# Designing a minibinder for a Cyanophyceae XRE regulator

The target is an XRE family transcriptional regulator from Cyanophyceae, or one domain of it.

Target sequence: MPARTEGIADRLRGLRQRLGLSQQQLATQLGVSFRSVNRWENGHAVPLPLALKQIEKLQQELELETQSVLLQAQSSGSENA

Starting binder: DLSEEERRRERARRFARLMSRRLRAFLRGQNPAAIRAFVQFYFRVRAYALSRDPRDRRRIKRRIERLLRRALTPEQFRLMMEALDAYQ

This is the structural model for those sequences.
């Protein structure tokens, strides 16, 4: 089984990049410390289950906002005949 | 206080949603290549509204400003920045 501190680290960095946030800003969004986010992204710690749930909620919010933007783009295309 | 923090976070989400809607209205008919920018704008405004650190707020604001200056007319830009600056 691959050592997956690196796997979650890569996934969290990818999420943060899609959100357009710094580590401090991600920490603020999640309600956790900067140190926690920094350690997770550098592979020095793994988020506990409660923190993972908060990360998943933020990822869901990202997907919902992305879909909202896509749907608006489709509507604008229709209206502009 | 959990109730106060919950209300604070909800206010931040509503503000970010309002600003996102304004941006999209200003750019109505723009190509879909801006999808990532619109999504990131929402989360950056939300981060700005939640931040209690003046240095961090200034950093986020500068990032938002760069996007808005490229994307908007001077008048639209001013209106958006005034709204951002007024948020407490």
């Amino acid at each position: 089984m691959p050592a997956r501190t690196e796997g979650i680290a890569d996934r969290l960095r990818g999420l943060r990049q899609r959100l357009g946030l710094s580590q401090q800003q991600l920490a603020t969004q999640l309600g956790v410390s900067f140190r926690s986010v920094n350690r997770w992204e550098n592979g020095h710690a793994v988020p506990l289950p409660l923190a993972l749930k908060q990360i998943e909620k933020l990822q869901q919010e990202l997907e919902l906002e992305t879909q909202s933007v896509l749907l608006q783009a489709q509507s604008s295309g229709s209206e502009n005949a | 206080d959990l109730s106060e923090e919950e209300r604070r976070r909800e206010r931040a989400r509503r503000f970010a949603r309002l600003m996102s809607r304004r941006l999209r209205a200003f750019l109505r008919g723009q190509n879909p290549a801006a999808i990532r920018a619109f999504v990131q704008f929402y989360f950056r405004v939300r981060a700005y509204a939640l931040s209690r650190d003046p240095r961090d707020r200034r950093r986020i604001k500068r990032r938002i400003e760069r996007l808005l200056r490229r994307a908007l007319t001077p008048e639209q830009f001013r209106l958006m920045m005034e709204a951002l600056d007024a948020y407490q």

Every structure here is predicted, and every binding outcome is inferred from those structures rather than measured.

## 1. Positions 35 and 40

Is it worth changing the binder's isoleucine 35 to tyrosine and glutamine 40 to leucine?

Probably not; binding is predicted to fall sharply. Originally, Ile35 rests against target Val69 and Leu70, while Gln40 hydrogen-bonds to the backbone of target Gln17 and Arg18. Leucine's side chain cannot make those bonds, a possible cause, though the mutant cannot be placed reliably. The starting design remains the baseline for comparison.

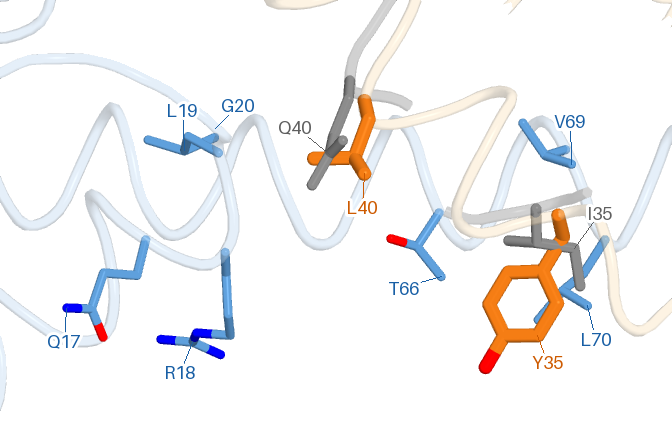
Isoleucine 35 to tyrosine and glutamine 40 to leucine, with old side chains gray, new ones orange, and target residues, including Arg18 and Val69, blue. Here and below, any dashes link polar atoms that lie close in one sampled model; the text counts only contacts that most of the models share.

## 2. Positions 40 and 46

Stronger or weaker binding: glutamine 40 to asparagine with arginine 46 to tyrosine?

Much weaker, by prediction, and no dependable pose emerges. The shorter asparagine may miss the target's backbone, and tyrosine lacks the charge for Arg46's salt bridge to target Glu61. Neither is kept.

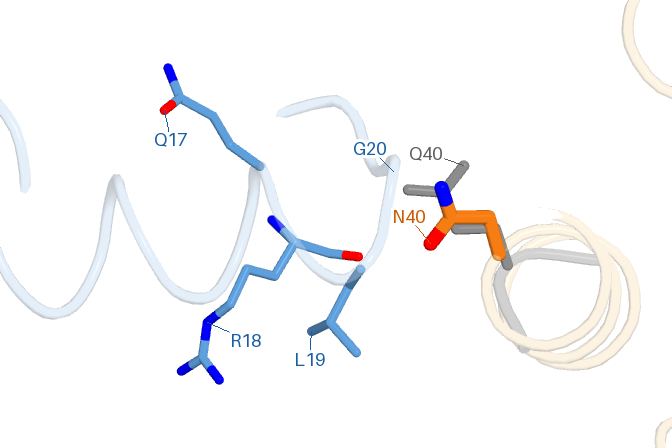
Glutamine 40 to asparagine, with target Gln17 through Gly20.

## 3. Positions 24 and 40

Good or bad for binding: arginine 24 to isoleucine with glutamine 40 to tryptophan?

Very bad, as modelled, so both are dropped. Ile24 gives up a salt bridge to target Glu65 and hydrogen bonds to target Ser68 and Gln72. Trp40 finds no lasting contact, and the binder shifts, perhaps because both polar anchors are gone.

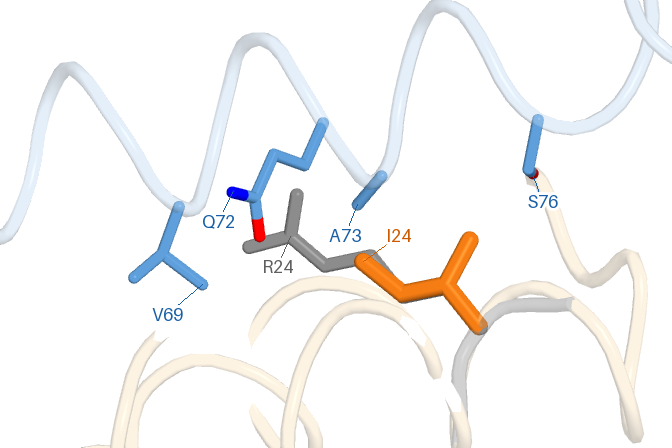
Arginine 24 to isoleucine near target Gln72 and Ala73, with the old binder overlaid on the new pose.

## 4. Positions 43 and 44

Would phenylalanine 43 to methionine with arginine 44 to tryptophan pay off?

Probably not; a large drop in binding is predicted. Phe43 nestles among target Leu19, Leu58, Leu62, Glu61 and Glu65. Flexible methionine keeps the leucines but loses the glutamates, suggesting a looser fit. Trp44 hydrogen-bonds to the target's backbone at Leu19 instead of Gly20. The baseline stands.

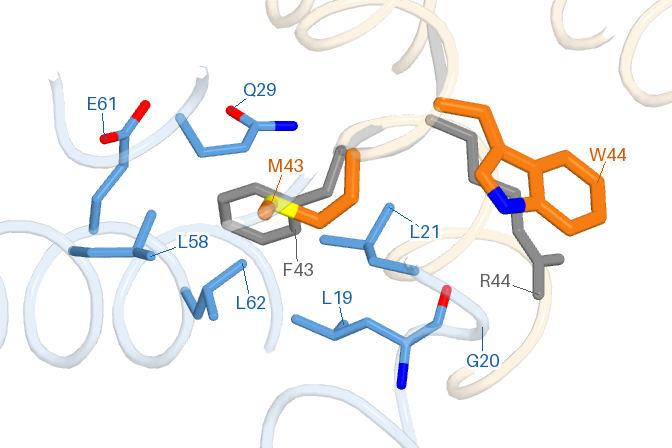
Phenylalanine 43 to methionine and arginine 44 to tryptophan, with target Leu19, Gly20 and Leu58.

## 5. Positions 46 and 47

Does arginine 46 to lysine with alanine 47 to serine make binding stronger or weaker?

Stronger, by prediction. Lys46 preserves the salt bridge to target Glu61 and the hydrogen bond to target Gln29. Ser47 still touches target Gln25 and adds a hydrogen bond to Gln29, while binder Tyr42 gains one to Glu61. This richer polar network may explain the gain, though neither mutation can be credited alone. Both enter the baseline.

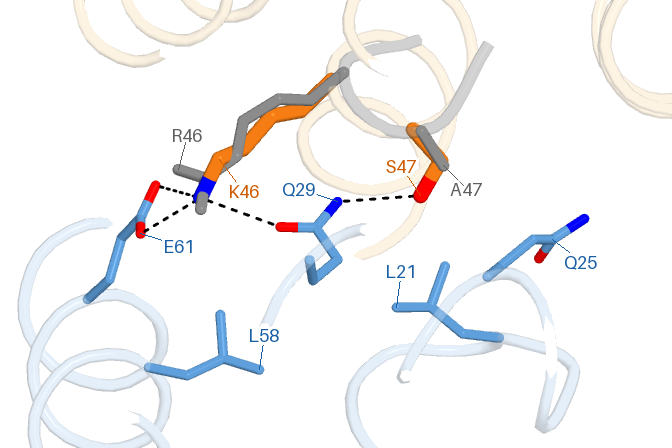
Arginine 46 to lysine and alanine 47 to serine, with target Gln25, Gln29 and Glu61.

## 6. Positions 39 and 43

Is valine 39 to alanine with phenylalanine 43 to isoleucine good or bad?

Very bad for predicted binding. Val39 fits against target Glu65, Thr66 and Val69, whereas alanine only grazes Thr66. Ile43 reaches target Leu21 but leaves Leu58 and Glu61. The smaller side chains probably underfill the interface, and both are discarded.

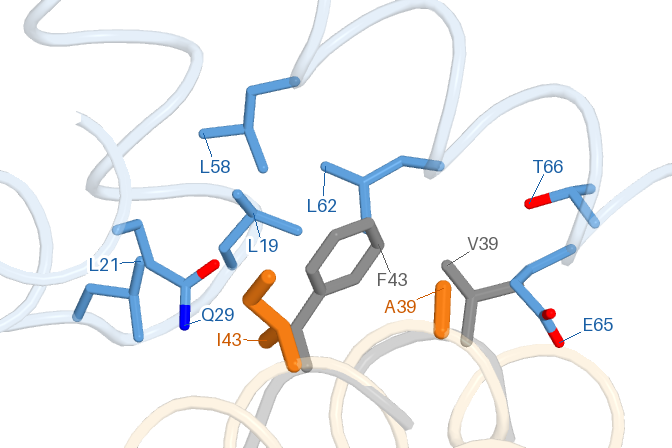
Valine 39 to alanine and phenylalanine 43 to isoleucine, with target Leu19, Leu62 and Thr66.

## 7. Positions 42 and 50

Is tyrosine 42 to tryptophan with leucine 50 to valine worth making?

Probably not; expected binding falls steeply. Trp42 adds contact with target Leu62 but loses tyrosine's hydrogen bond to target Glu61. Val50 seems too short to lean on target Thr28 and Gln29 as leucine does. Neither carries forward.

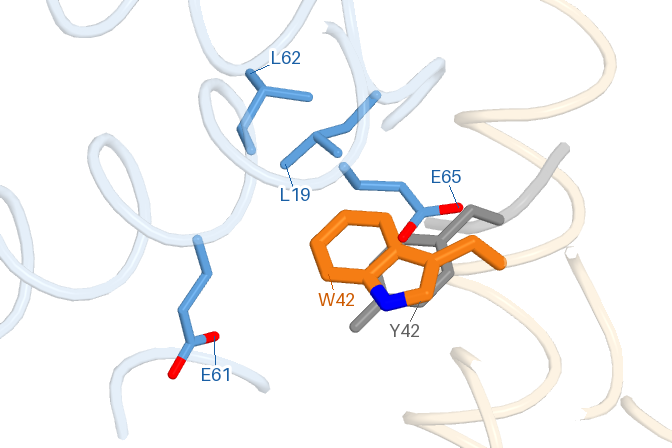
Tyrosine 42 to tryptophan, with target Glu61, Leu62 and Glu65.

## 8. Positions 21 and 46

Which describes binding after arginine 21 to lysine and lysine 46 to histidine: stronger or weaker?

Weaker, as computed, so the baseline holds. Lys21 loses only a faint contact with target Gln72. His46 keeps the hydrogen bond to target Gln29 but lacks the salt bridge to target Glu61, plausibly because histidine is shorter and mostly uncharged.

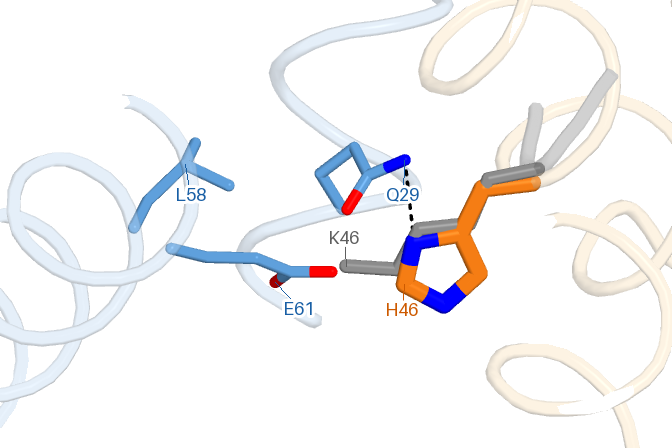
Lysine 46 to histidine, with target Gln29, Leu58 and Glu61.

## 9. Positions 30 and 43

Good or bad: glutamine 30 to methionine with phenylalanine 43 to tyrosine?

Very bad for modelled binding, and neither is kept. In a binder loop, Met30 trades a glancing contact with target Ser76 for packing against Val69. Tyr43 retains phenylalanine's neighbours and adds hydrogen bonds to target Glu61 and the Leu62 backbone. The contacts do not explain this result.

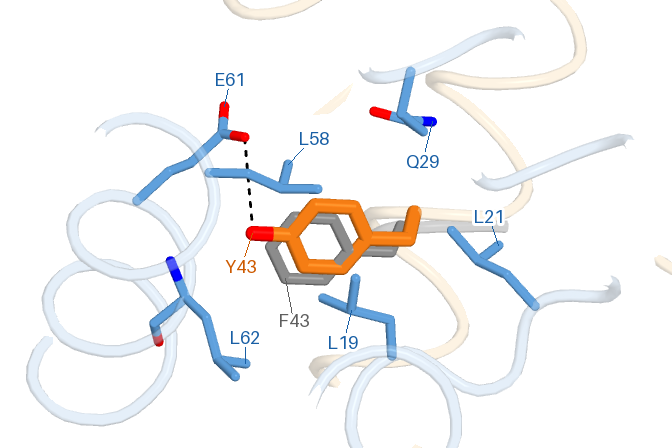
Phenylalanine 43 to tyrosine, with target Leu19, Glu61 and Leu62.

## 10. Positions 50 and 60

Consider leucine 50 to threonine with isoleucine 60 to glutamine. Worth it?

Probably not; much poorer binding is predicted. Gln60 keeps isoleucine's contact with target Gln25 and adds a hydrogen bond. However, Thr50 only skims target Thr28 and leaves Gln29, which also loses its bond to binder Ser47. Those losses may outweigh the gain, and the baseline stays.

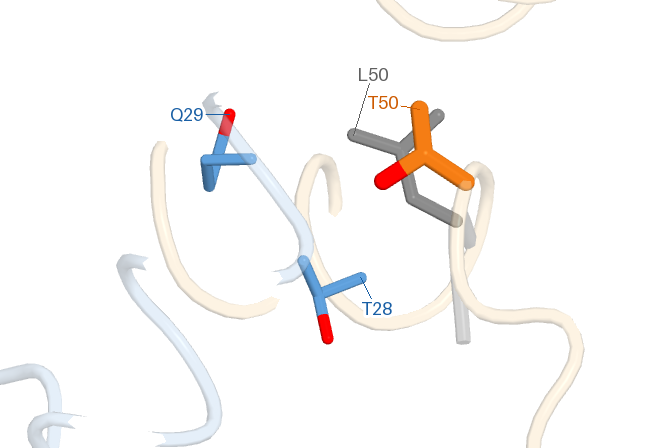
Leucine 50 to threonine, with target Thr28 and Gln29.

## 11. Positions 39 and 63

Stronger or weaker: valine 39 to glutamate with arginine 63 to glycine?

Far weaker in the prediction, so both are dropped. Glu39 gains a salt bridge to target Arg18 and a hydrogen bond to Thr66, but abandons target Glu65 and Val69. That packing may matter more. Gly63 loses only a marginal contact with target Gln25, though glycine could destabilize its helix.

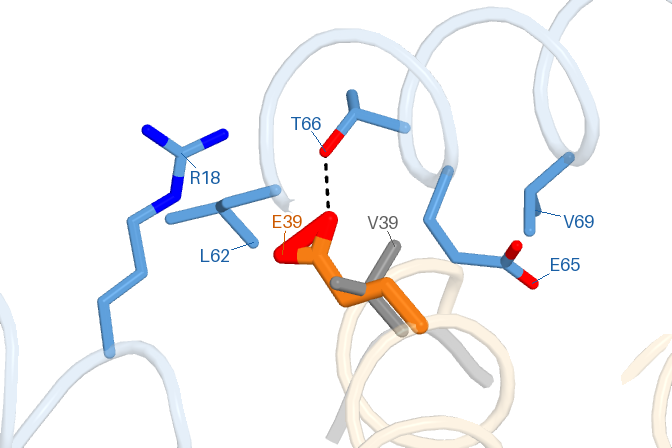
Valine 39 to glutamate, with target Arg18, Glu65 and Thr66.

## 12. Positions 13 and 39

Is arginine 13 to tyrosine with valine 39 to serine good or bad?

Very bad for expected binding. Tyr13 hardly reaches target Glu61, which arginine lies against, and Ser39 only brushes valine's former partners. Serine is probably too small and polar for this spot. The baseline is unchanged.

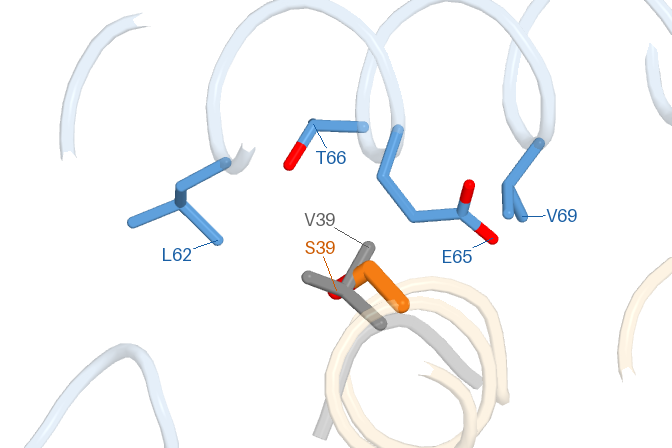
Valine 39 to serine, with target Glu65, Thr66 and Val69.

## 13. Positions 43 and 46

Would phenylalanine 43 to lysine with lysine 46 to glutamine be worthwhile?

Probably not; predicted binding drops heavily, and the mutant's placement is uncertain. Lys43 would presumably bury a charge among the target's leucines, while neutral Gln46 cannot form a salt bridge with target Glu61. Both are set aside.

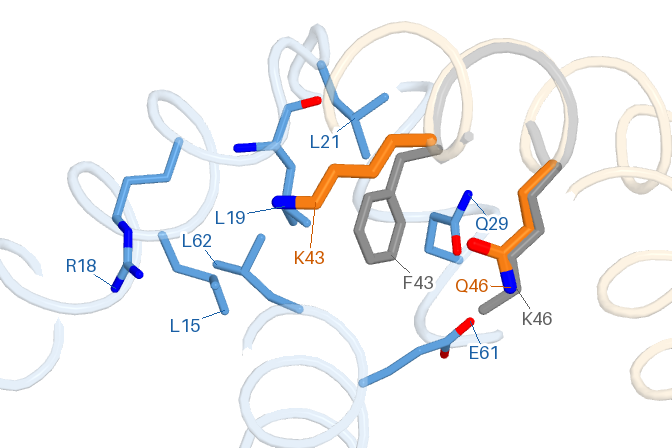
Phenylalanine 43 to lysine and lysine 46 to glutamine, overlaid on the baseline pose, with target Leu19, Gln29 and Glu61.

## 14. Positions 40 and 43

Is binding stronger or weaker with glutamine 40 to arginine and phenylalanine 43 to tryptophan?

Weaker, as modelled. Arg40 still hydrogen-bonds to the target's backbone at Gln17, but no longer at Arg18. Trp43 keeps phenylalanine's packing partners yet loses its backbone hydrogen bond to target Gln29, perhaps because the larger ring fits less neatly. Neither is adopted.

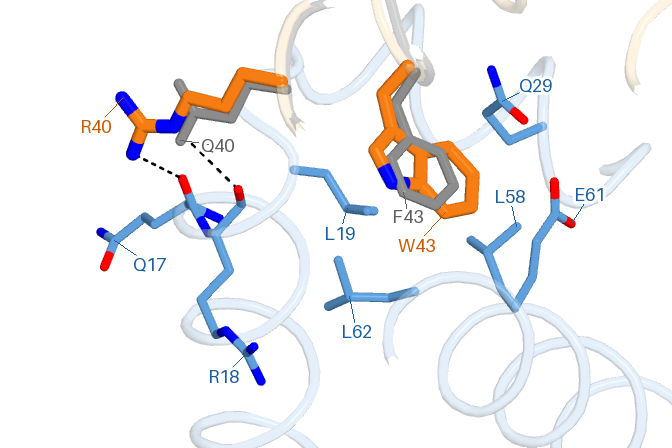
Glutamine 40 to arginine and phenylalanine 43 to tryptophan, with target Gln17, Leu19 and Gln29.

## 15. Positions 21 and 47

Good or bad for binding: arginine 21 to histidine with serine 47 to lysine?

Very bad, by prediction, so the baseline stands. His21, like arginine, scarcely meets target Gln72. Lys47 loses serine's hydrogen bond to target Gln29, and binder Arg9 releases the backbone of target Thr28 and Gln29. Lysine may be too long here.

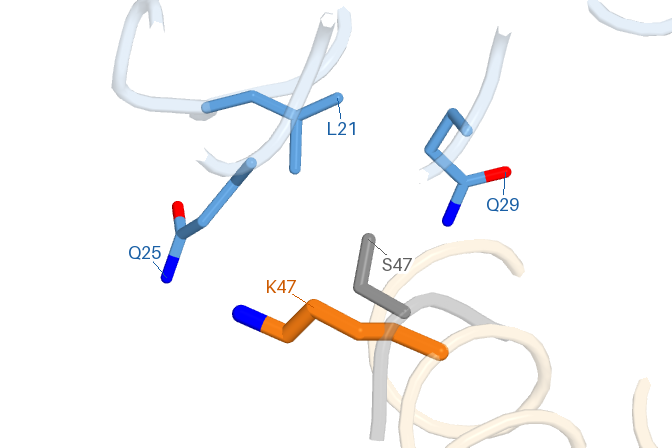
Serine 47 to lysine, with target Leu21, Gln25 and Gln29.

## 16. Positions 38 and 47

Is it worth changing phenylalanine 38 to lysine and serine 47 to asparagine?

Probably, yes; a gain in binding is predicted. Lys38 preserves contact with target Val69. Asn47 exchanges the hydrogen bond to target Gln29 for one to the Gln25 backbone, and lies against both residues and Thr28. Binder Ser20 and Arg24 gain hydrogen bonds to target Glu65 and Ser68, respectively. A closer polar fit may help, though neither mutation is tested alone. Both are kept.

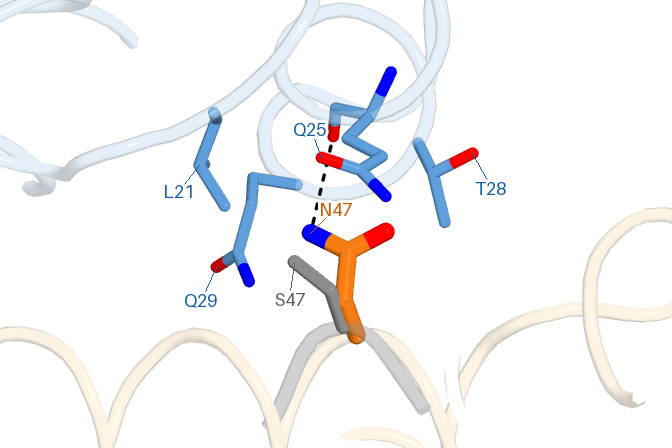
Serine 47 to asparagine, with target Gln25, Thr28 and Gln29.

## What the predictions favor

The best design carries Lys38, Lys46 and Asn47, and is predicted to bind far better than the start.

Final binder: DLSEEERRRERARRFARLMSRRLRAFLRGQNPAAIRAKVQFYFRVKNYALSRDPRDRRRIKRRIERLLRRALTPEQFRLMMEALDAYQ

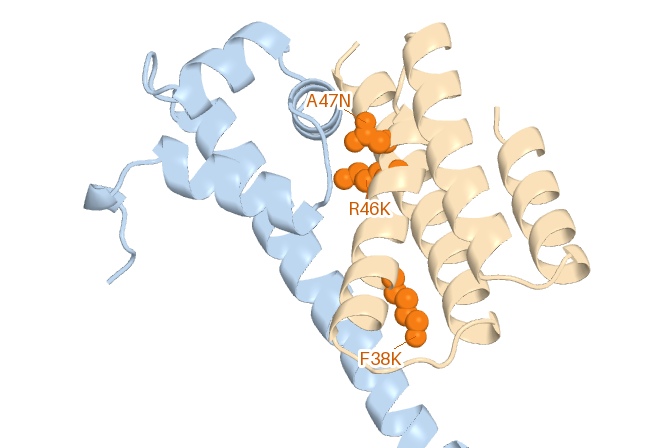
The final complex, with the target pale blue, the binder pale orange and side chains that differ from the start as orange spheres.

The binder's second helix carries most of the interface. Because mutations come in pairs, individual preferences are inferences. The predictions favor a hydrophobic centre, with Phe43 among the target's leucines and compact Val39 against target Thr66 and Val69.

Around it, they favor binder Gln40 for bonding to the target's backbone, Tyr42 and a positive residue at 46 for target Glu61, and a small, neutral, polar residue at 47. Binder Arg24 supplies further hydrogen bonds, and Leu50 has the reach for target Thr28.

They disfavor replacing Gln40 or Phe43, shrinking Val39 or Leu50, putting charge at 39 or 47, and removing it at 46. Extra hydrogen bonds alone do not guarantee better predicted binding.